A glutamate on one strand of the target sits within reach of serine and arginine side chains from two loops of an antibody. Around it lie hydrophobic side chains and exposed strand backbone. The target is a lumazine-binding domain-containing protein from a Gammaproteobacteria bacterium, and the binder is an antibody Fv. All structures and binding outcomes here come from computation, and none is measured.

Target: MSEIVGLIREVVITGDTKEILVEINKDFAESLVENMEVSINGHVAAIRDINENRFKTDLTAIMLQSEELDSLIYGSEVSINL

Starting design: VH: QVQLQESGPGLVKPSETLSLTCTVSGGLIDSSSSLWGWIRQPPGKGLEWIGSILSLSFIKYNPSLKSRVTISVDTSKNQFSLKMNSMTAADTAVYYCARGGKEYDDELGGSHYRFLQYWGQGTLVTVSS VL: QSALTQPPSVSGAPGQRVAISCTGSSANIGASKVIHWYQQLPRTAPKLLIYGGDKRPSGVPDRFSGSQSGTSASLVITGLQPEDEADYFCQSGGNSFFEGVFGTGTKVTVL

In silico complex, binder last:
């Protein structure tokens, strides 16, 4: 059971969902796949994109989509569980 | 006020690589919640998005161009750059760099959309033998 | 990704009202997506004119207005002036944070 700690770098509100950019340690990216369902701070989310282009040495980013509108805000640290 | 200036060669030979740099002043390129992009416009034609960097964390490219485009950042010089391989005459265009703006929603802790708020003056790149 | 559709040109006499349409699919324009507009004067860079469907940045005259409904958006210029002769481009917010889906562009001619 792995916990991935990340930082929300962007949030876009699209209708009844949030699209969330989360920056994580790049070592975790290879365990993630597009459309995988995960938990983020205890809420259901899906991975929609994984950054294929590396420009930071030890960090990367993923895009999540969640129906949770009241939390998951810009600048928050989060816990992602598989 | 944020200002952007494109620089690079105005002439590129067919099959060679275009290399352009956007120098940012009046603001830091590594500021949080930033969007930096490249757009081009062939003479007499419309605007085409090339690619963007979001919060220096995520890069996305126009699918039609992504096989030959690389966008990079040099935070120490406050610059971001475009490389485009295998140039052809069809790539002759004015190239713009831009910074995005957003409308933030304090209650929901996010933005509803992004737009291109600040544009460089553009630089013409001609692909000719 | 298909471009948003705009008429190639519209024209009007000084003082008149012109409207520019911008039409897309629900993937490009919809309830959760908004349209931005850019003005491009001859031989200059585009300039943000309308954002968020209907909002004007500081310095944009109130004779420019935007609206959207369904899969369409509209830019209206009232009191048309000679300096409004330019190309106008709509842009969708896209499906992601930073897609730049632009319209085909409309040349406004002041008669």
């Amino acid at each position: 059971m792995s916990e991935i700690v990340g930082l929300i770098r962007e949030v876009v509100i699209t209708g009844d969902t949030k699209e969330i950019l989360v920056e994580i340690n790049k070592d975790f990216a290879e365990s993630l796949v597009e459309n995988m369902e995960v938990s983020i701070n205890g809420h259901v989310a899906a991975i929609r994109d994984i950054n294929e282009n590396r420009f930071k040495t030890d960090l990367t980013a993923i895009m999540l989509q969640s129906e949770e509108l009241d939390s998951l805000i810009y600048g928050s640290e989060v816990s992602i569980n598989l | 006020q944020v200002q952007l200036q494109e620089s690079g060669p105005g002439l590129v030979k067919p099959s060679e690589t275009l290399s352009l740099t956007c120098t940012v002043s009046g603001g830091l390129i590594d500021s949080s919640s930033s969007l930096w992009g490249w757009i081009r416009q062939p003479p007499g034609k419309g605007l085409e998005w090339i690619g963007s960097i979001l919060s220096l964390s995520f890069i996305k490219y126009n699918p039609s161009l992504k096989s030959r485009v690389t966008i990079s950042v040099d935070t120490s010089k406050n610059q971001f750059s475009l490389k485009m391989n295998s140039m052809t005459a069809a790539d002759t265009a004015v190239y713009y760099c831009a910074r995005g703006g957003k409308e933030y929603d304090d209650e929901l802790g996010g933005s509803h959309y992004r737009f291109l708020q600040y544009w460089g003056q553009g630089t013409l790149v001609t692909v000719s033998s | 990704q298909s471009a948003l559709t705009q008429p190639p040109s519209v024209s009007g006499a000084p003082g008149q009202r012109v409207a520019i349409s911008c039409t897309g699919s629900s993937a490009n324009i919809g309830a959760s997506k908004v349209i931005h507009w850019y003005q491009q004067l001859p031989r200059t860079a585009p300039k943000l004119l309308i954002y968020g469907g209907d909002k004007r940045p500081s310095g944009v005259p109130d004779r420019f207005s935007g609206s959207q409904s369904g899969t369409s958006a509209s830019l209206v210029i009232t009191g048309l002036q000679p300096e409004d002769e330019a190309d106008y481009f709509c842009q969708s917010g896209g499906n992601s944070f930073f897609e730049g889906v632009f319209g085909t562009g409309t040349k406004v001619t002041v008669l």

Numbering runs sequentially along each chain rather than following an antibody scheme. Binder residues carry VH or VL, and unlabelled residues, such as that glutamate, E10, belong to the target. Each step is compared with the parent sequence, the best design up to that point.

## Step 1: Two serines

VH S57G + VH S111T changes a CDR-H2 serine that hydrogen-bonds to E23 and a CDR-H3 serine whose backbone pairs with V11 and I13. The modelled interface deteriorates, so the starting design remains the parent.

Glycine has no hydroxyl to offer E23, and the threonine packs against V12 without the backbone pairing. VH L54 also leaves E10 and L21. New contacts form with F55 and E23, but they probably cannot make up for the lost hydrogen bonds.

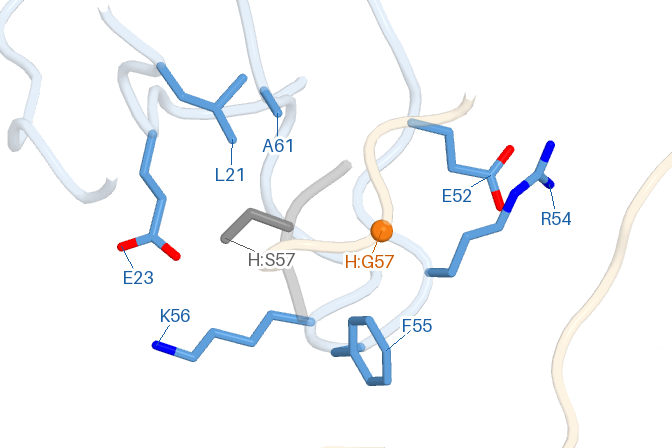
VH S57G near target L21, E23 and F55, with the old side chain gray, the new one orange and target residues blue. In every panel, a dashed line is a polar contact in that particular model; the discussion ignores those that don't recur across predictions.

## Step 2: Beside I13 and T14

In VH H112M + VL S32G, the histidine of CDR-H3 rests on I13 and the serine of CDR-L1 rests on T14. The variant is predicted to bind much worse and is dropped.

No reliable pose emerges. Exchanging a flat ring for a flexible chain, and a serine for glycine, may loosen both loops, but the two effects cannot be separated.

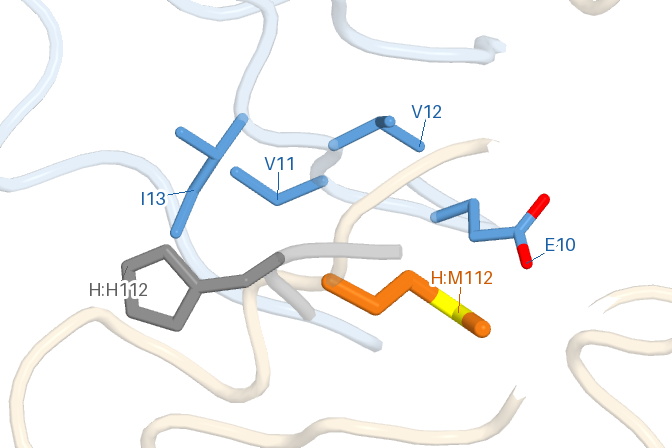
VH H112M with target E10, V11, V12 and I13.

## Step 3: A serine and a glycine

Next comes VH S33G + VH G110Y. The serine, in CDR-H1, hydrogen-bonds to E10, while the glycine, in CDR-H3, only grazes V11 and I13. The pair is predicted to be very harmful, and the parent stays.

The binder cannot be placed with confidence. One replacement removes a donor to E10, and the other puts a large ring where there was no side chain. Either could be responsible.

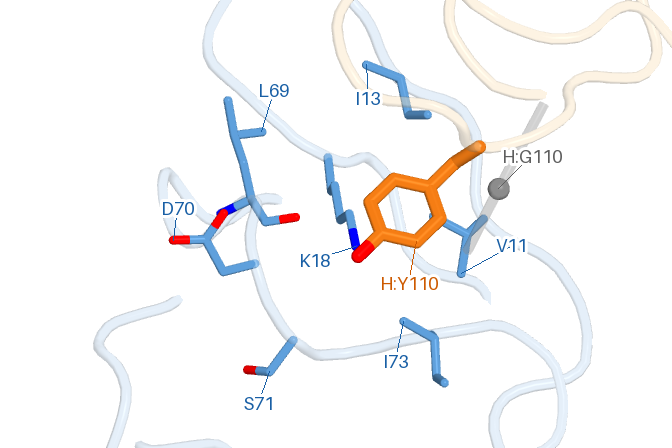
VH G110Y laid onto the earlier design's pose, near target V11, I13, K18 and L69.

## Step 4: Across CDR-H2 and CDR-H3

VH L56R + VH F58L + VH D105N + VH R114K alters residues that all touch the target. VH L56 lies against F55, VH F58 covers L21, D49, N51 and A61, VH D105 meets I13, and VH R114 forms a salt bridge with E10. These replacements are expected to hurt badly, and none is kept.

With no dependable pose, the cause is uncertain. Leucine covers less surface than phenylalanine, and arginine brings charge to a hydrophobic contact, so CDR-H2 is one plausible source of trouble.

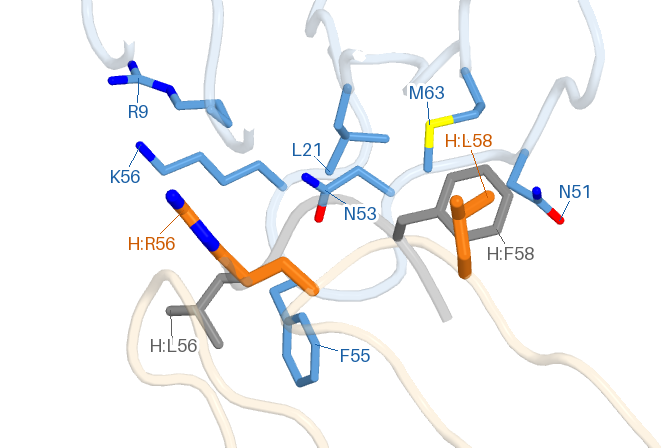
VH F58L and VH L56R near target L21, N51, N53 and F55.

## Step 5: Moving an acidic side chain

VH D105T + VL S32D removes the aspartate touching I13 and installs one in place of the serine touching T14. The modelled interface deteriorates sharply, leaving the parent unchanged.

The threonine still meets I13, but the new aspartate hardly reaches T14, and the pose shifts. VH H112 and VL S96 pick up E10, while VH L54 loses L21, VH L108 loses I13, and VH S55 loses its bond to the R9 backbone. The shift appears to cost more than it gains.

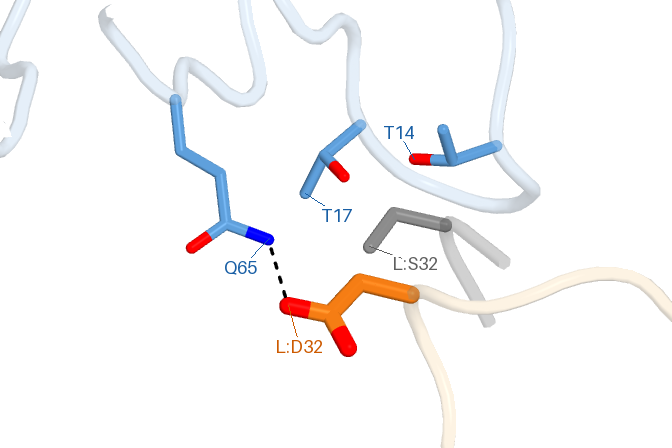
VL S32D near target T14, T17 and Q65, with the old binder laid onto the new pose.

## Step 6: Alanine and valine

With VH S57A + VH D105V, nonpolar residues replace the serine bonded to E23 and the aspartate beside I13. Predicted binding is far worse, and both replacements are discarded.

No trustworthy pose is found. Like glycine in step 1, alanine cannot hydrogen-bond to E23 through its side chain, which may matter, although the valine could also be at fault.

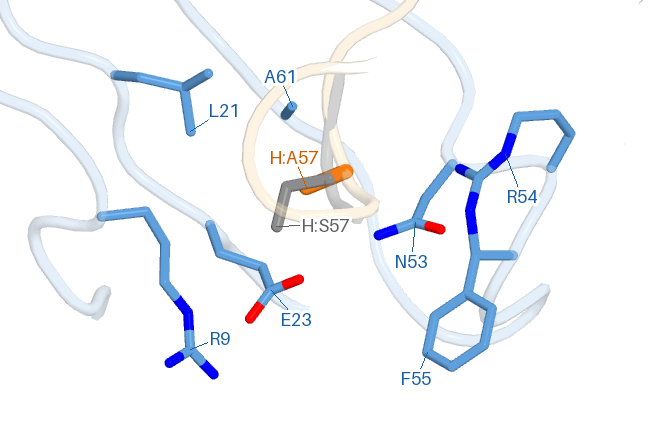
VH S57A near target L21, E23 and F55.

## Step 7: Rearranging the rings

In VH L56Y + VH F58T + VH G109L + VL F97M, the old VH L56 touches F55 and VH F58 spans the patch around L21. VH G109 skims V11, I73 and Y74, and VL F97, in CDR-L3, packs against M63. The set is predicted to be strongly harmful and is not carried forward.

Again the pose is unresolved. As in step 4, VH F58 gives way to something smaller, hinting that its broad ring is useful, though VH L56 changes in both steps too.

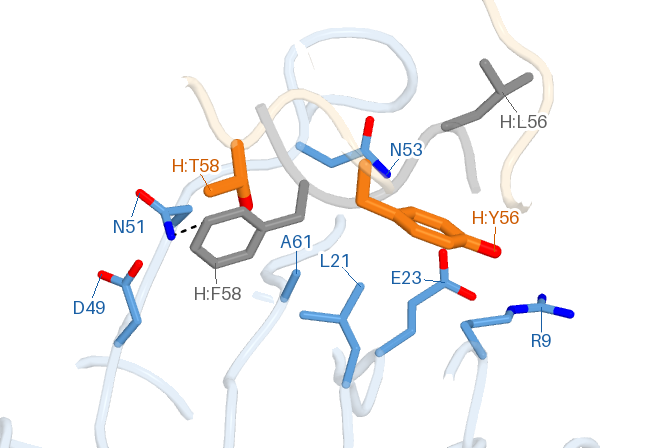
VH L56Y and VH F58T near target L21, E23, D49, N51 and A61.

## Step 8: Serines in three loops

VH S32D + VH S33H + VH S111V + VL S96T replaces four serines. In that order, they bond to Y74, bond to E10, pair with the backbone of V11 and I13, and brush E19. The modelled interface improves, and this variant becomes the parent sequence.

The aspartate keeps the bond to Y74. The histidine keeps the bond to E10 and also packs against E10 and Y74. Valine, which favors extended backbone, preserves the strand pairing and adds contact with V12. VL T96 stays peripheral, and VH L56 slips off F55. Adding packing while retaining hydrogen bonds is the likely benefit, though no single replacement can take the credit.

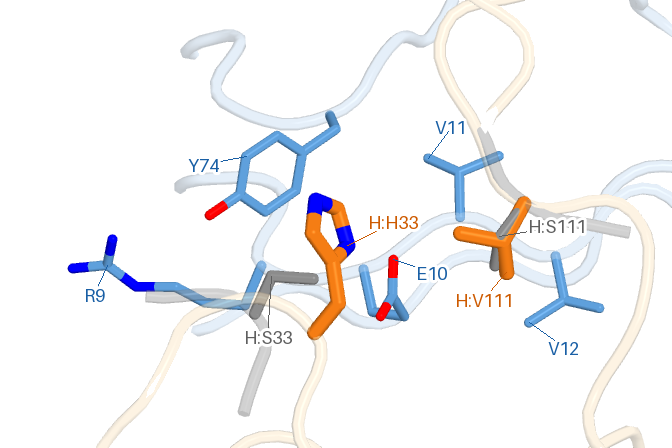
VH S111V and VH S33H with target E10, V11, V12 and Y74.

## Step 9: Aromatics in CDR-H3

VH Y104W + VH R114Y changes a tyrosine that lightly touches Y74 and the arginine salt-bridged to E10. The variant is predicted to bind better, so both replacements enter the parent sequence.

VH Y114 hydrogen-bonds to E10, while the tryptophan only brushes E10 and Y74. VH D105 settles against I13, and VH S57 loses some packing with E23. A neutral donor evidently can serve E10 here. The larger ring systems may help support the loop, but the contacts do not clearly explain the gain.

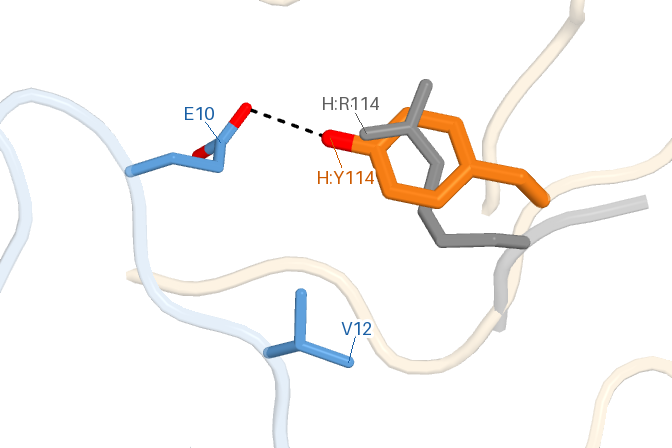
VH R114Y beside target E10 and V12.

## Step 10: Polar groups at four positions

VH D32A + VH S55N + VH V111D + VL N95Y removes the aspartate bonded to Y74 and the valine paired with V11 and I13. By now VH S55 only skirts R9, E10 and L21, and VL N95 lightly touches E19. The combination is expected to hurt greatly and is set aside.

It yields no credible pose. Alanine cannot keep the side-chain bond to Y74, and aspartate is a poor strand former that would bring charge next to V12. Both are plausible causes.

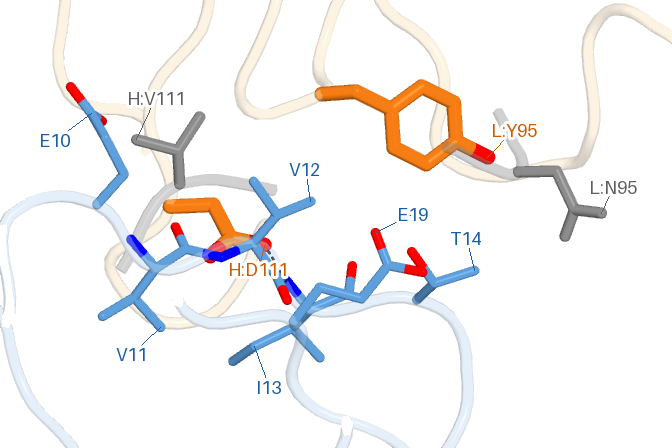
VH V111D and VL N95Y near target V11, V12, I13 and E19.

## Step 11: CDR-H3 and CDR-L1

In VH G110Y + VL S32N, the glycine grazes V11 and I13, and the serine now sits loosely beside G15. The modelled interface deteriorates severely, so the parent holds.

Both new side chains make contact, tyrosine with V11 and I13 and asparagine with G15, and VH S55 bonds to E10. However, VH D105 and VH L108 leave I13, and VH L108 loses its backbone hydrogen bond to K18. The ring seems to displace its own loop neighbors.

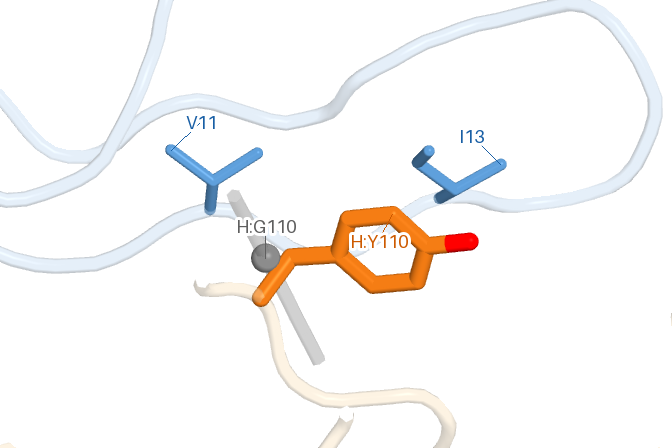
VH G110Y with target V11 and I13.

## Step 12: An isoleucine and a glycine

VH I59T + VH G110Y combines the same glycine replacement with one in CDR-H2, where the isoleucine packs on F55 and bonds to N51 through its backbone. The pair is predicted to be very harmful, and neither is retained.

The threonine only skims N51 and R54, and the tyrosine hardly touches V11 and Y74. The backbone pairing with V11 passes from VH V111 to VH H112, while the K18 bond and the contact of VH D105 with I13 disappear. This suggests that CDR-H3 has slipped along the strand.

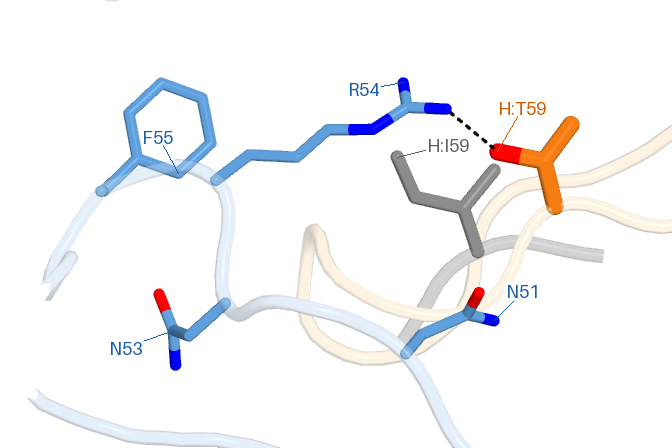
VH I59T near target N51, R54 and F55.

## Step 13: Along CDR-H2

VH L56M + VH I59T + VH K60I + VH Y61H again changes the isoleucine that meets N51 and F55. VH L56 and VH K60 only brush F55 and D49 respectively, and VH Y61 has no lasting target contact. The set is predicted to be harmless but no better, so the parent is kept.

Threonine retains the backbone bond to N51 and adds a side-chain bond to it, perhaps offsetting the lost F55 packing. The other replacements make little or no contact. Since VH I59T is tolerated here, VH G110Y is the likelier culprit in step 12.

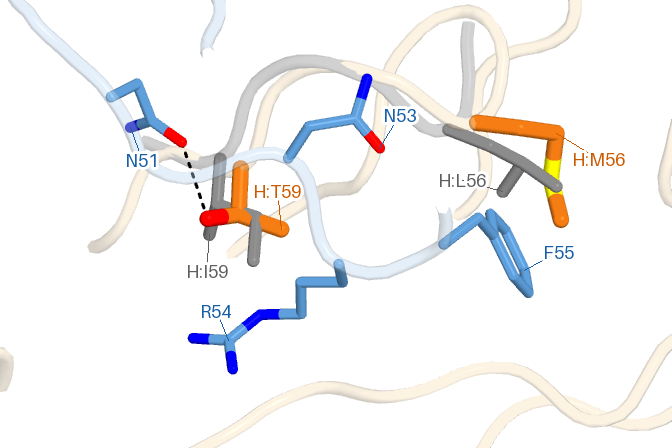
VH I59T and VH L56M near target N51, N53 and F55.

## Step 14: Near R9 and V11

VH S55N + VH G110Y enlarges two lightly engaged residues, the serine near R9, E10 and L21 and the glycine near V11 and I13. The variant is predicted to bind far worse and is dropped.

Asparagine bonds to E10 and the R9 backbone, and tyrosine packs against V11 and I13. Yet VH D105 and VH H112 lose I13, and the K18 bond breaks. The disturbance of CDR-H3 probably outweighs the new bonds.

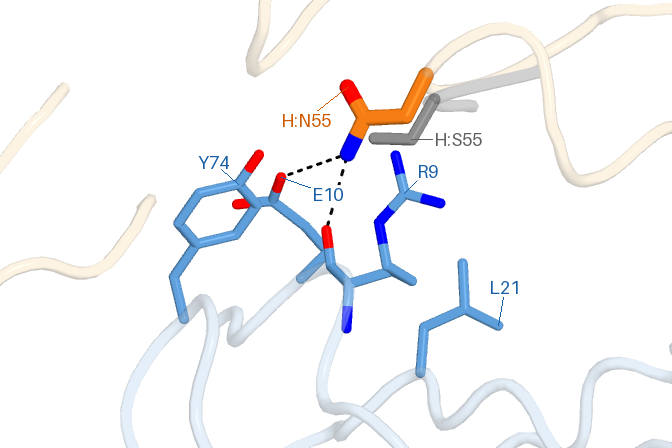
VH S55N with target R9, E10, L21 and Y74.

## Step 15: CDR-H3 and CDR-L3

VH G110Y + VL N95S changes the glycine beside V11 and I13 together with an asparagine that scarcely reaches E19. The replacements are expected to hurt considerably, and the parent stands.

The serine remains marginal, and VL F97 gains contact with E10. Tyrosine again lies on V11 and I13, while VH D105 and VH L108 lose I13 and the K18 bond goes. With so little changing at VL 95, the tyrosine is the probable cause.

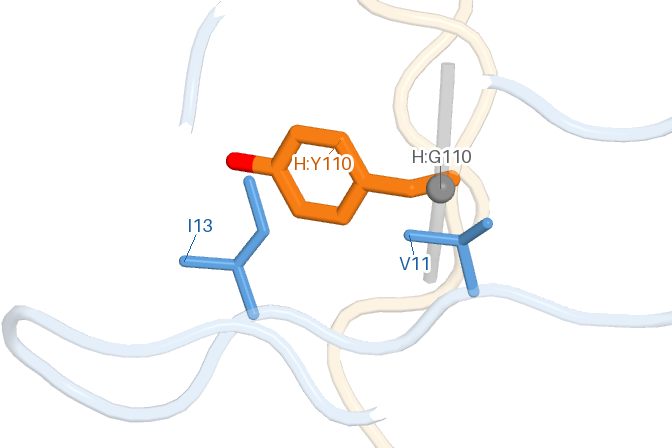
VH G110Y next to target V11 and I13.

## Step 16: Near E23 and I13

VH S57I + VH G110Y replaces the serine bonded to E23 and the glycine that grazes V11 and I13. The modelled interface deteriorates markedly, and neither replacement is adopted.

Isoleucine trades the E23 bond for packing against R9, L21 and A61. Tyrosine contacts V11 and I13, with the same CDR-H3 losses as in step 15. VH G110Y is never tried alone, but its recurring pattern suggests that this loop has no room for the ring.

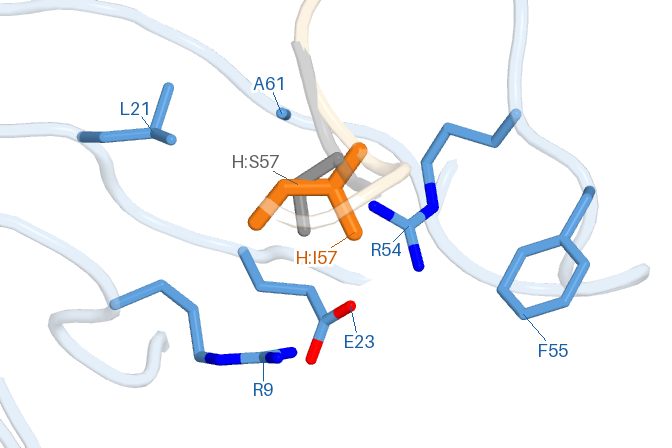
VH S57I near target R9, L21, E23 and A61.

## What the target asks of a binder

The best design is the parent sequence from step 9, carrying VH S32D + VH S33H + VH Y104W + VH S111V + VH R114Y + VL S96T. It is predicted to bind better than the start, and its modelled interface is moderately confident.

Final design: VH: QVQLQESGPGLVKPSETLSLTCTVSGGLIDSDHSLWGWIRQPPGKGLEWIGSILSLSFIKYNPSLKSRVTISVDTSKNQFSLKMNSMTAADTAVYYCARGGKEWDDELGGVHYYFLQYWGQGTLVTVSS VL: QSALTQPPSVSGAPGQRVAISCTGSSANIGASKVIHWYQQLPRTAPKLLIYGGDKRPSGVPDRFSGSQSGTSASLVITGLQPEDEADYFCQSGGNTFFEGVFGTGTKVTVL

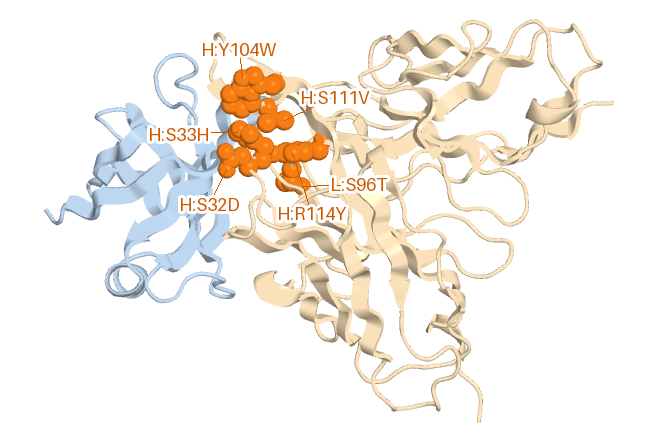
The final complex, with the target pale blue, the binder pale orange and side chains that differ from the start as orange spheres.

The predictions favor a CDR-H3 that lies closely along the V11–I13 strand. That means a strand-forming residue such as valine at VH 111, glycine at VH 110, and VH D105, VH L108 and VH H112 gathered around I13. The backbone of VH L108 should stay bonded to K18.

At E10 they favor hydrogen-bond donors with rings, VH H33 and VH Y114, and the original salt bridge appears dispensable. Y74 takes a polar partner at VH 32, and E23 a small hydroxyl at VH 57. Hydrophobic cover comes from VH L54 and VH F58 over L21, VH I53, VH I59 and framework VH V73 against F55, and VL F97 over V12, E19 and M63. VH 56 and VH 59 to 61 tolerate some change.

The predictions disfavor tyrosine at VH 110 most consistently. More tentatively, since replacements always come in groups, they argue against charge at VH 111, a smaller side chain at VH 58 and loss of the hydroxyl at VH 57. On this target, added packing appears useful when the existing backbone hydrogen bonds survive.